# Tuning a nanobody against a DUF3303 protein

The target was a small DUF3303 domain-containing protein from the TACK group of archaea. The nanobody's site covered one helical face, the strands beside it and some neighbouring loop residues.

Target sequence: MRYVLITKPYGDPSRDEVVKAMGIAKRIVENPESAVPNAKLLFAYAGKAKPEFYTAWEASDPEGLAEEFLKFTPLGFHTELLPVESLDEWLARFI

Starting nanobody: QVQLVESGGGLVQAGGSLRLSCAASGFIKKVMIYRWYRQAPGKEREWVAAIIGSSGDTYYADSVKGRFTISRDNAKNTVYLQMNSLKPEDTAVYYCNVEAFILNDAVLPYWGQGTQVTVSA

Predicted complex (target, then binder):
Amino acid sequence: MRYVLITKPYGDPSRDEVVKAMGIAKRIVENPESAVPNAKLLFAYAGKAKPEFYTAWEASDPEGLAEEFLKFTPLGFHTELLPVESLDEWLARFI
Amino acid sequence: QVQLVESGGGLVQAGGSLRLSCAASGFIKKVMIYRWYRQAPGKEREWVAAIIGSSGDTYYADSVKGRFTISRDNAKNTVYLQMNSLKPEDTAVYYCNVEAFILNDAVLPYWGQGTQVTVSA
């Protein structure tokens, strides 16, 4: 199953807190299997217009995936987790 | 469907205390994070406090540290805010917010409708 995670501010993080959050995100991207066992990272992007971070995963344990991203909470960031599918998969249910 | 209901707001004199509660109901597997926000008249909504559902770790805005205490009861999907040493500048509508892991395997934010807190001089 595929998931998109959107990590974004919930408080008013300082520039240093944003940089720390992006540093944590970079370490997850560098070794995703260590951060989230039995999950495969599909993409990772930082927002250019907003201090946000976007990842996509193939995973069987969405709860464990969400729990790992709680490490951003001390820096004033929260994470939404969205189950997703390709547009072709979505359209196939209608045709 | 997830609904949040706040309670415990009211009128209190400066130096007083209030305890807010917020219960989440619906098809919730677990609450990942409980939060409180507030919005004073003519101001933007601001974050006040957060508690992580699993660990119970707490975080506070500088303006409320040492005066407010957030707590939760995961069995009831309920968050509390104990507000002590209240000041007129604490006057606001207080909103609870949760990030909940729901039955369709999403983690999404949900908001309550708010409860008024008024602190008189």

All structures and outcomes here were computed, and none was checked by experiment. Numbering runs sequentially along each chain rather than following an antibody scheme.

In the starting model, the nanobody's CDR1 and CDR2 lay against the target's helical stretch from Glu63 to Pro74. CDR3 reached from the target's Pro62 to the strand carrying His78 through Pro83, and framework residues met the loop at Tyr10. Every swap below was made in the nanobody, on the best design so far.

## D105N

With D105N, predicted binding stayed about the same. Asp105 in CDR3 rested against the target's Pro62, and Asn did likewise. The two side chains are nearly the same size but Asn is neutral, so the negative charge apparently contributed little. The starting design was kept.

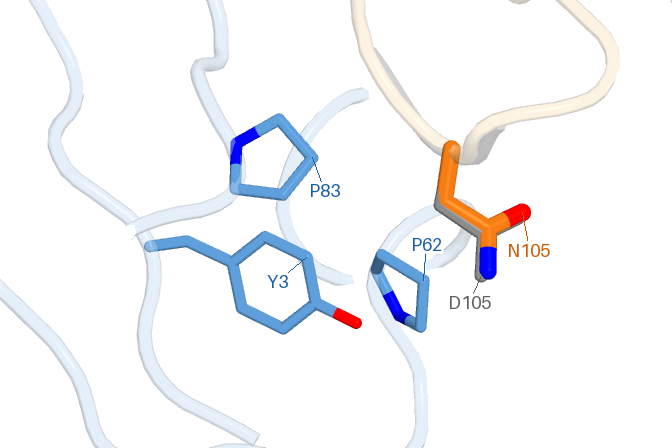
D105N near the target's Tyr3, Pro62 and Pro83, with the old side chain in gray, the new one in orange and target residues in blue. Only one of the repeated predictions is pictured each time, with dashes for its possible hydrogen bonds; the text goes by what most predictions agree on, which may be fewer bonds.

## F101Y

F101Y sent computed binding sharply down. The ring of Phe101, in CDR3, had lain against the target's Pro62 and Glu63. The Tyr variant could not be placed reliably on the target, so there were no new contacts to trust. Tyr adds only a hydroxyl, which may have lacked room or a hydrogen-bonding partner there.

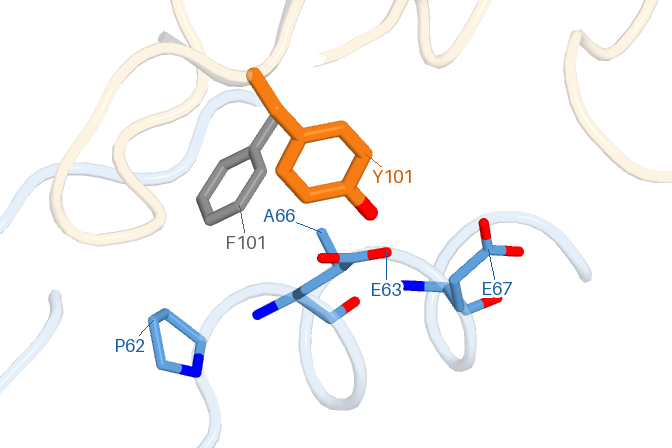
F101Y overlaid on the earlier design's pose, with the target's Pro62, Glu63, Ala66 and Glu67.

## A106N

The A106N variant was expected to be a much weaker binder. Ala106 in CDR3 touched the target's Pro83, and Asn kept that contact. Elsewhere, the nanobody's Lys30 stopped packing against the target's Glu63. A polar amide may be an awkward neighbour for a proline ring, but the contacts did not account for so large a drop.

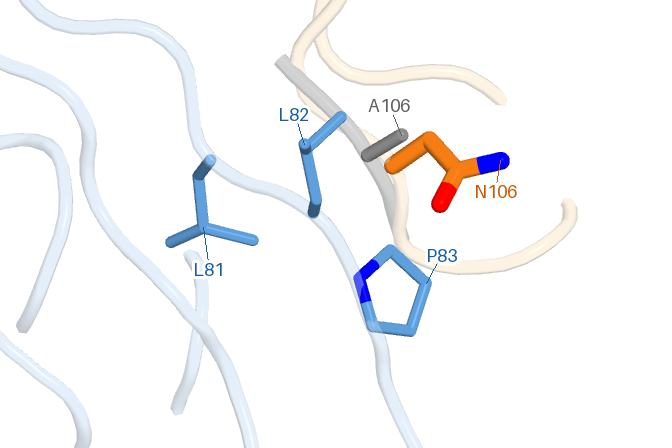
A106N beside the target's Leu81, Leu82 and Pro83.

## V107A

Predicted binding was far weaker with V107A. Val107 in CDR3 had done two jobs: its backbone hydrogen-bonded to the backbone of the target's Leu81, and its side chain leaned against the same residue. With Ala, the model found no convincing arrangement of the complex. Ala can still make the backbone bond, so the likelier problem was the loss of hydrophobic bulk around it.

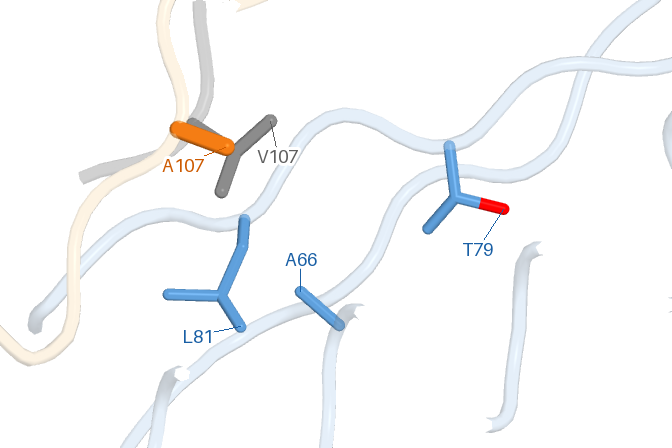
V107A superimposed on the earlier design's pose, near the target's Ala66, Thr79 and Leu81.

## D105E

D105E brought computed binding down. Glu kept Asp's contact with the target's Pro62, and its longer reach added a hydrogen bond to the target's Tyr3. That extra bond did not translate into a gain. Possibly it failed to repay the cost of holding a longer, more flexible side chain in place.

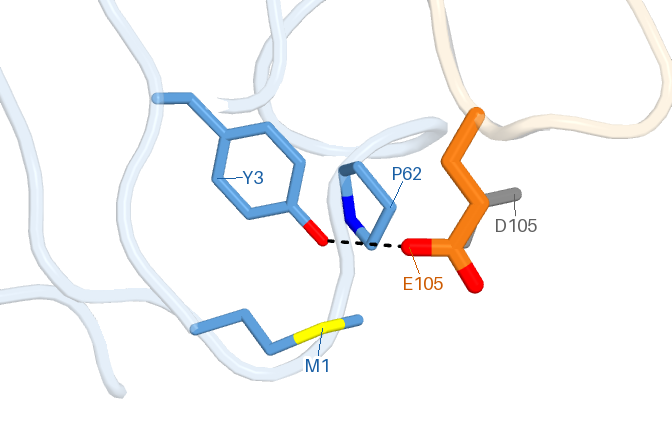
D105E with the target's Met1, Tyr3 and Pro62.

## E99Y

After E99Y, predicted binding was much weaker. Glu99 in CDR3 touched and hydrogen-bonded to the target's His78, while sitting close to the like charge of the target's Glu80. Tyr removed that apparent repulsion, kept a hydrogen bond to His78 and spread its contact to Thr79 and Glu80.

On paper this looked like an improvement, so the contacts alone did not explain the result. A carboxylate may be the better partner for His78, or the ring may have been too bulky.

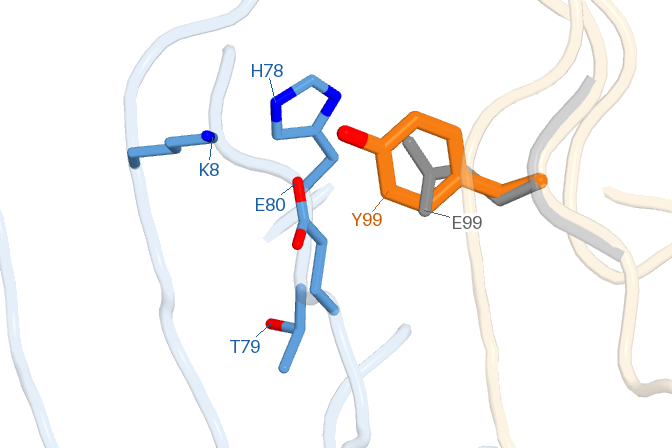
E99Y among the target's Lys8, His78, Thr79 and Glu80.

## F101P

Computed binding fell steeply with F101P. No dependable pose emerged once Pro replaced the ring that had covered the target's Pro62 and Glu63. Pro offers much less surface and restricts the backbone, and either could have upset CDR3. Together with the Tyr result, this suggested a narrow preference for Phe.

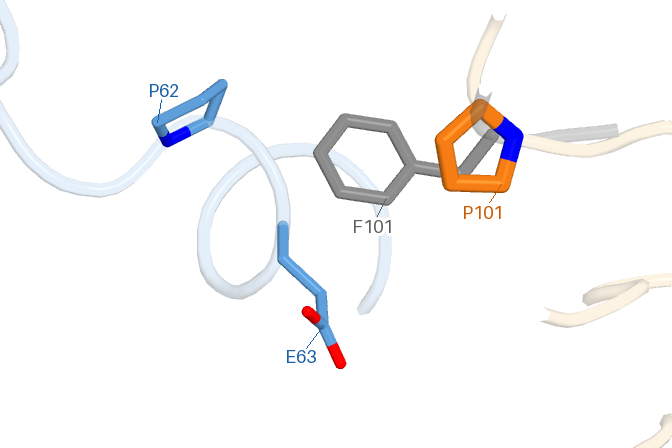
F101P mapped onto the earlier design's pose, next to the target's Pro62 and Glu63.

## D105H

D105H gave a variant expected to be a weaker binder. His touched the target's Pro62 just as Asp had. The nanobody's Glu99 also no longer sat close to the target's Glu80, though with no net benefit. Since Asn was tolerated while Glu and His were not, size seemed to matter more than charge at position 105. The starting design remained the best so far.

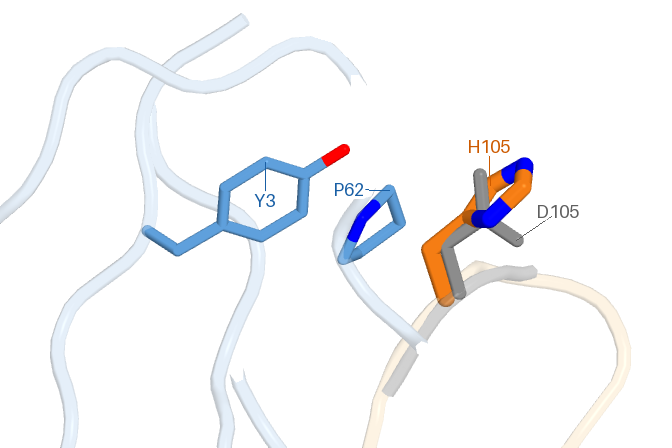
D105H alongside the target's Tyr3 and Pro62.

## V107L

With V107L, computed binding went up. Leu retained both the backbone hydrogen bond and the side-chain contact with the target's Leu81. Being one carbon larger than Val, it plausibly filled the hydrophobic space there more completely, which fitted the poor showing of Ala.

The wider interface shifted too. The nanobody's Tyr37 now pressed against the target's Tyr10 and His78 and hydrogen-bonded to His78, while Arg35 left Tyr10. The nanobody's Lys30 lost its salt bridge to the target's Glu67 and its packing against Glu63. Some of the gain may have come from this resettling. V107L was carried forward.

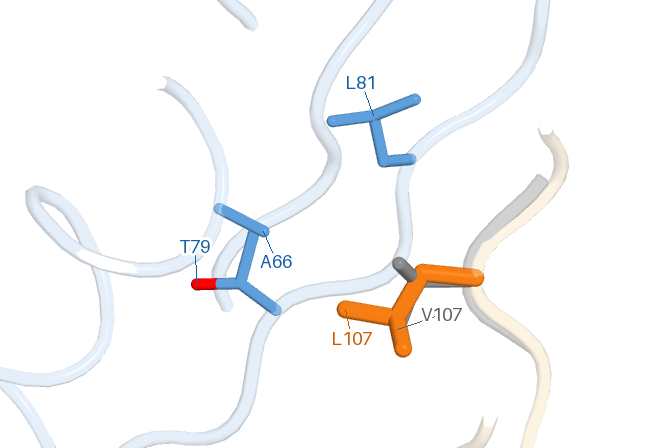
V107L near the target's Ala66, Thr79 and Leu81.

## I33V

Predicted binding became stronger when I33V was added. In the best design so far, Ile33 of CDR1 touched the target's Thr73, whereas the shorter Val sat against Leu70 instead. The nanobody's Arg35 also gained a hydrogen bond to the backbone of the target's Phe77.

Val keeps Ile's branched, nonpolar character with one carbon fewer, a good match for a leucine partner. The trim may have let this part of the nanobody settle more snugly. The design with both V107L and I33V became the best so far.

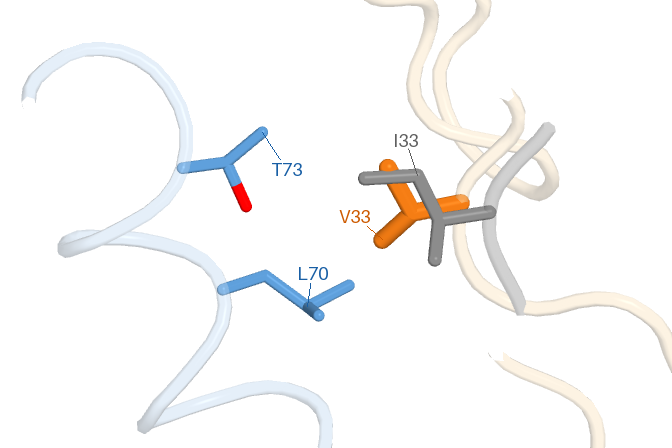
I33V facing the target's Leu70 and Thr73.

## L107W

L107W lowered computed binding. Trp preserved Leu's contacts with the target's Leu81 and reached much further, touching Ala66, Phe69, Leu70 and Thr79 and hydrogen-bonding to the Thr79 backbone.

Its neighbours moved, however. The nanobody's Val33 slid from the target's Leu70 to Thr73, Met32 left Glu67, and Arg35 lost its bond to Phe77, although Lys30 regained the salt bridge to Glu67. The indole probably overfilled the space between helix and strand, gaining its own contacts at the expense of others. Leu stayed.

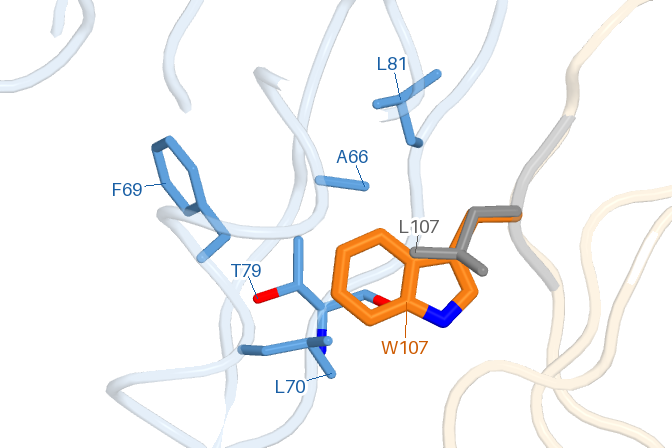
L107W with the target's Ala66, Phe69, Leu70, Thr79 and Leu81.

## N104I

The variant carrying N104I was expected to be a weaker binder. Asn104 in CDR3 only grazed the target's Pro83, and Ile came no closer to a real contact, though the nanobody's Ala106 now lay against Pro83. The contacts gave no clear cause. A branched hydrophobic residue with nothing to bury against may simply have suited the loop less well.

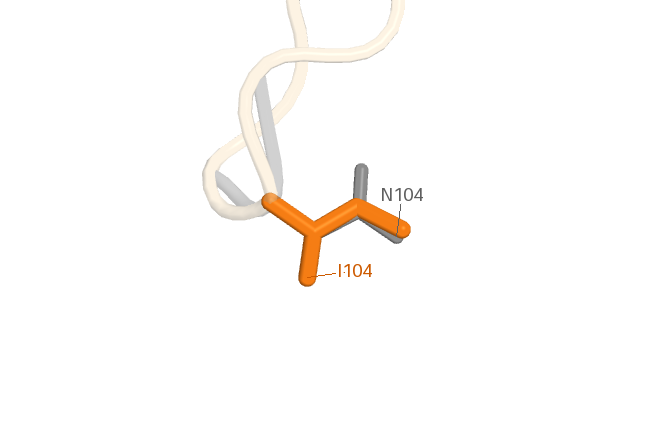
N104I, with no target residue close enough to be drawn.

## A106T

A106T left predicted binding essentially unchanged. By this stage Ala106 merely brushed the target's Leu81 and Pro83. Thr made firmer contact with Pro83, while the framework's Arg45 stopped packing against the target's Tyr10. The compact, partly nonpolar Thr seemed easier to accommodate than Asn had been, although the two were tested in different backgrounds. Ala was retained.

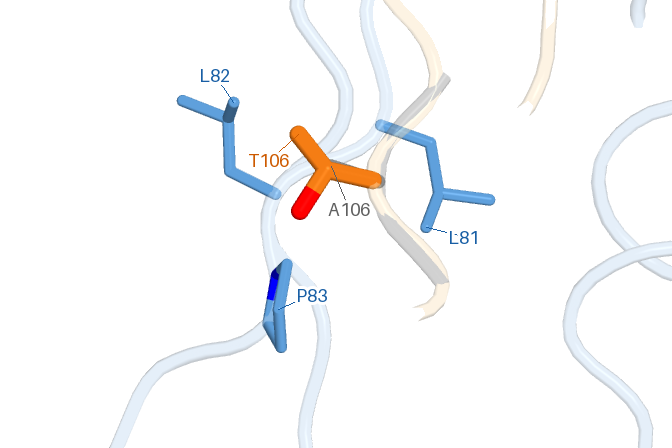
A106T next to the target's Leu81, Leu82 and Pro83.

## Y59I

Computed binding went down with Y59I. Tyr59 in CDR2 lay against the target's Pro74, and so did Ile. Aromatic rings stack well on proline, and a branched aliphatic side chain may have been a poorer substitute.

Other contacts rearranged. The nanobody's Lys30 switched its salt bridge from the target's Glu63 to Glu67, and Val33 moved from Leu70 to Thr73. Arg35 gave up its bond to the target's Phe77 and touched Tyr10 again. As with L107W, the contacts that had arrived with I33V were undone.

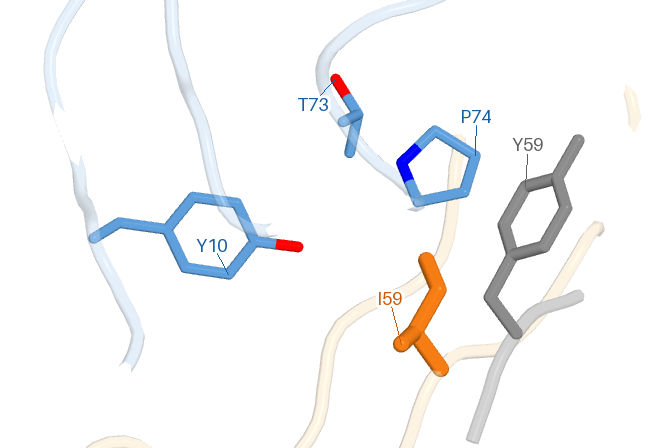
Y59I near the target's Tyr10, Thr73 and Pro74.

## N104S

N104S made no real difference to computed binding. Like Asn, Ser had only glancing contact with the target's Pro83. Set beside the Ile result, this suggested that position 104 was best served by a small polar residue, perhaps for the sake of the loop's shape or its exposure to water. Asn stayed in place.

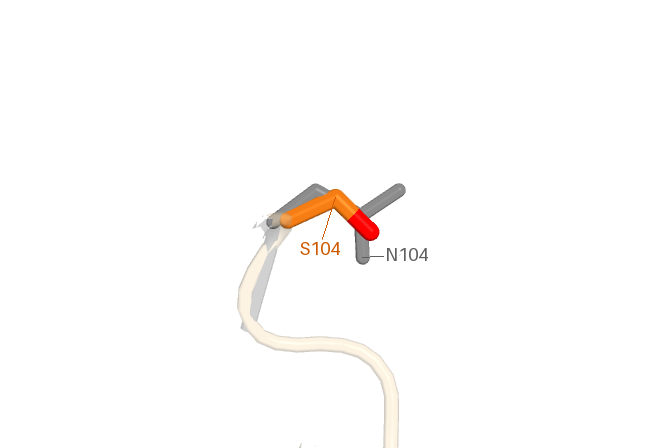
N104S, with no target residue within drawing range.

## L108Y

Predicted binding was weaker for L108Y. Leu108 in CDR3 skimmed the target's Glu80 and Leu82, while Tyr skimmed only Glu80. Elsewhere, the nanobody's Trp47 reached the target's Pro74, Pro109 reached Tyr10 and Trp111 reached His78, but Arg45 lost its packing against Tyr10. The ring seemed to shift the surrounding interface without finding a useful partner of its own.

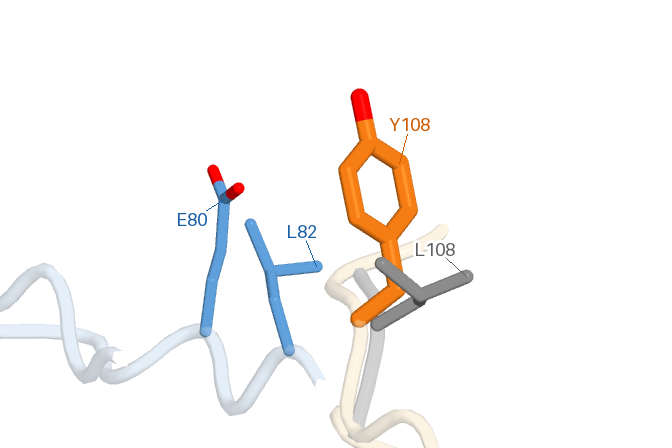
L108Y beside the target's Glu80 and Leu82.

## L107P

With L107P, the nanobody was expected to be a far weaker binder. Leu107 had held the target's Leu81 through both side chain and backbone, and the Pro variant could not be positioned with any certainty. Proline has no backbone NH to donate and fits poorly into strand pairing, so it probably disrupted the backbone link as well as removing Leu's reach.

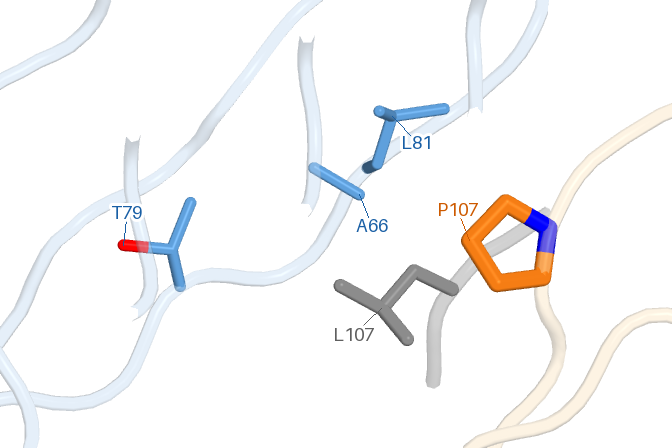
L107P laid over the earlier design's pose, with the target's Ala66, Thr79 and Leu81.

## L108N

L108N reduced computed binding. Asn kept Leu's faint contact with the target's Glu80 and Leu82, and the nanobody's Arg45 again stopped packing against Tyr10. That loss had also occurred with the neutral A106T, so it was not a sufficient explanation. With both Tyr and Asn faring worse, Leu108 may have helped by supporting the shape of CDR3.

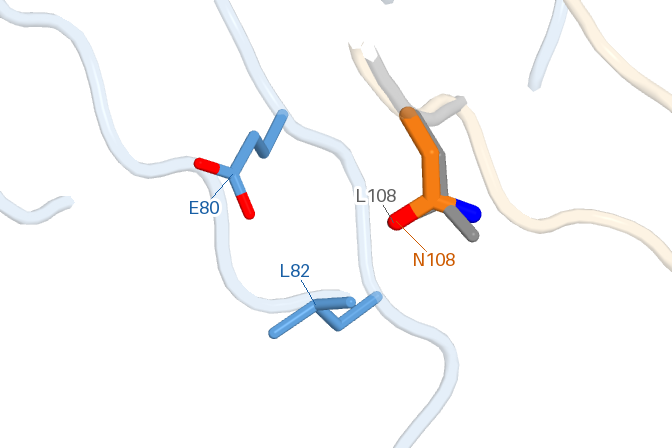
L108N near the target's Glu80 and Leu82.

## The final design

The best design overall carried V107L and I33V, and its predicted binding was far stronger than that of the starting nanobody. Its interface was modelled with confidence.

Final sequence: QVQLVESGGGLVQAGGSLRLSCAASGFIKKVMVYRWYRQAPGKEREWVAAIIGSSGDTYYADSVKGRFTISRDNAKNTVYLQMNSLKPEDTAVYYCNVEAFILNDALLPYWGQGTQVTVSA

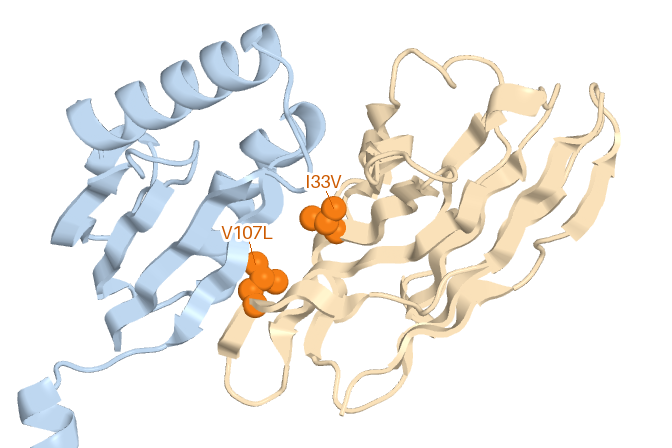
The whole final complex, with the target in pale blue, the nanobody in pale orange and the side chains changed by I33V and V107L as orange spheres.

## What this target wants from a binder

The predictions favored a CDR3 paired backbone to backbone with the target's Leu81, using a medium-sized hydrophobic side chain at binder position 107. Leu did best, ahead of Val, while Ala appeared too small, Trp too large and Pro unsuited to the pairing. Next to it they favored Phe101, which in the final model covered the target's Pro62, Glu63, Ala66 and Leu81.

Along the target's helix, the predictions preferred the binder's compact Val33 against Leu70 and aromatic Tyr59 against Pro74. At the target's His78, they preferred Glu99 to Tyr. The final model also had the binder's Arg35 and Tyr37 hydrogen-bonding to His78, Lys29 and Lys30 pairing with the target's Glu63, and Arg45 and Trp111 against Tyr10, though none of these was tested by a swap.

Around the edge of CDR3, the predictions favored Asn or Ser at 104, Asp or Asn at 105, Ala or Thr at 106, and Leu at 108. They argued against Ile at 104, longer side chains at 105, Asn at 106 and either Tyr or Pro at 101. They also argued against adding bulk just to collect contacts, since Tyr99, Glu105 and Trp107 each touched more of the target and each lowered computed binding.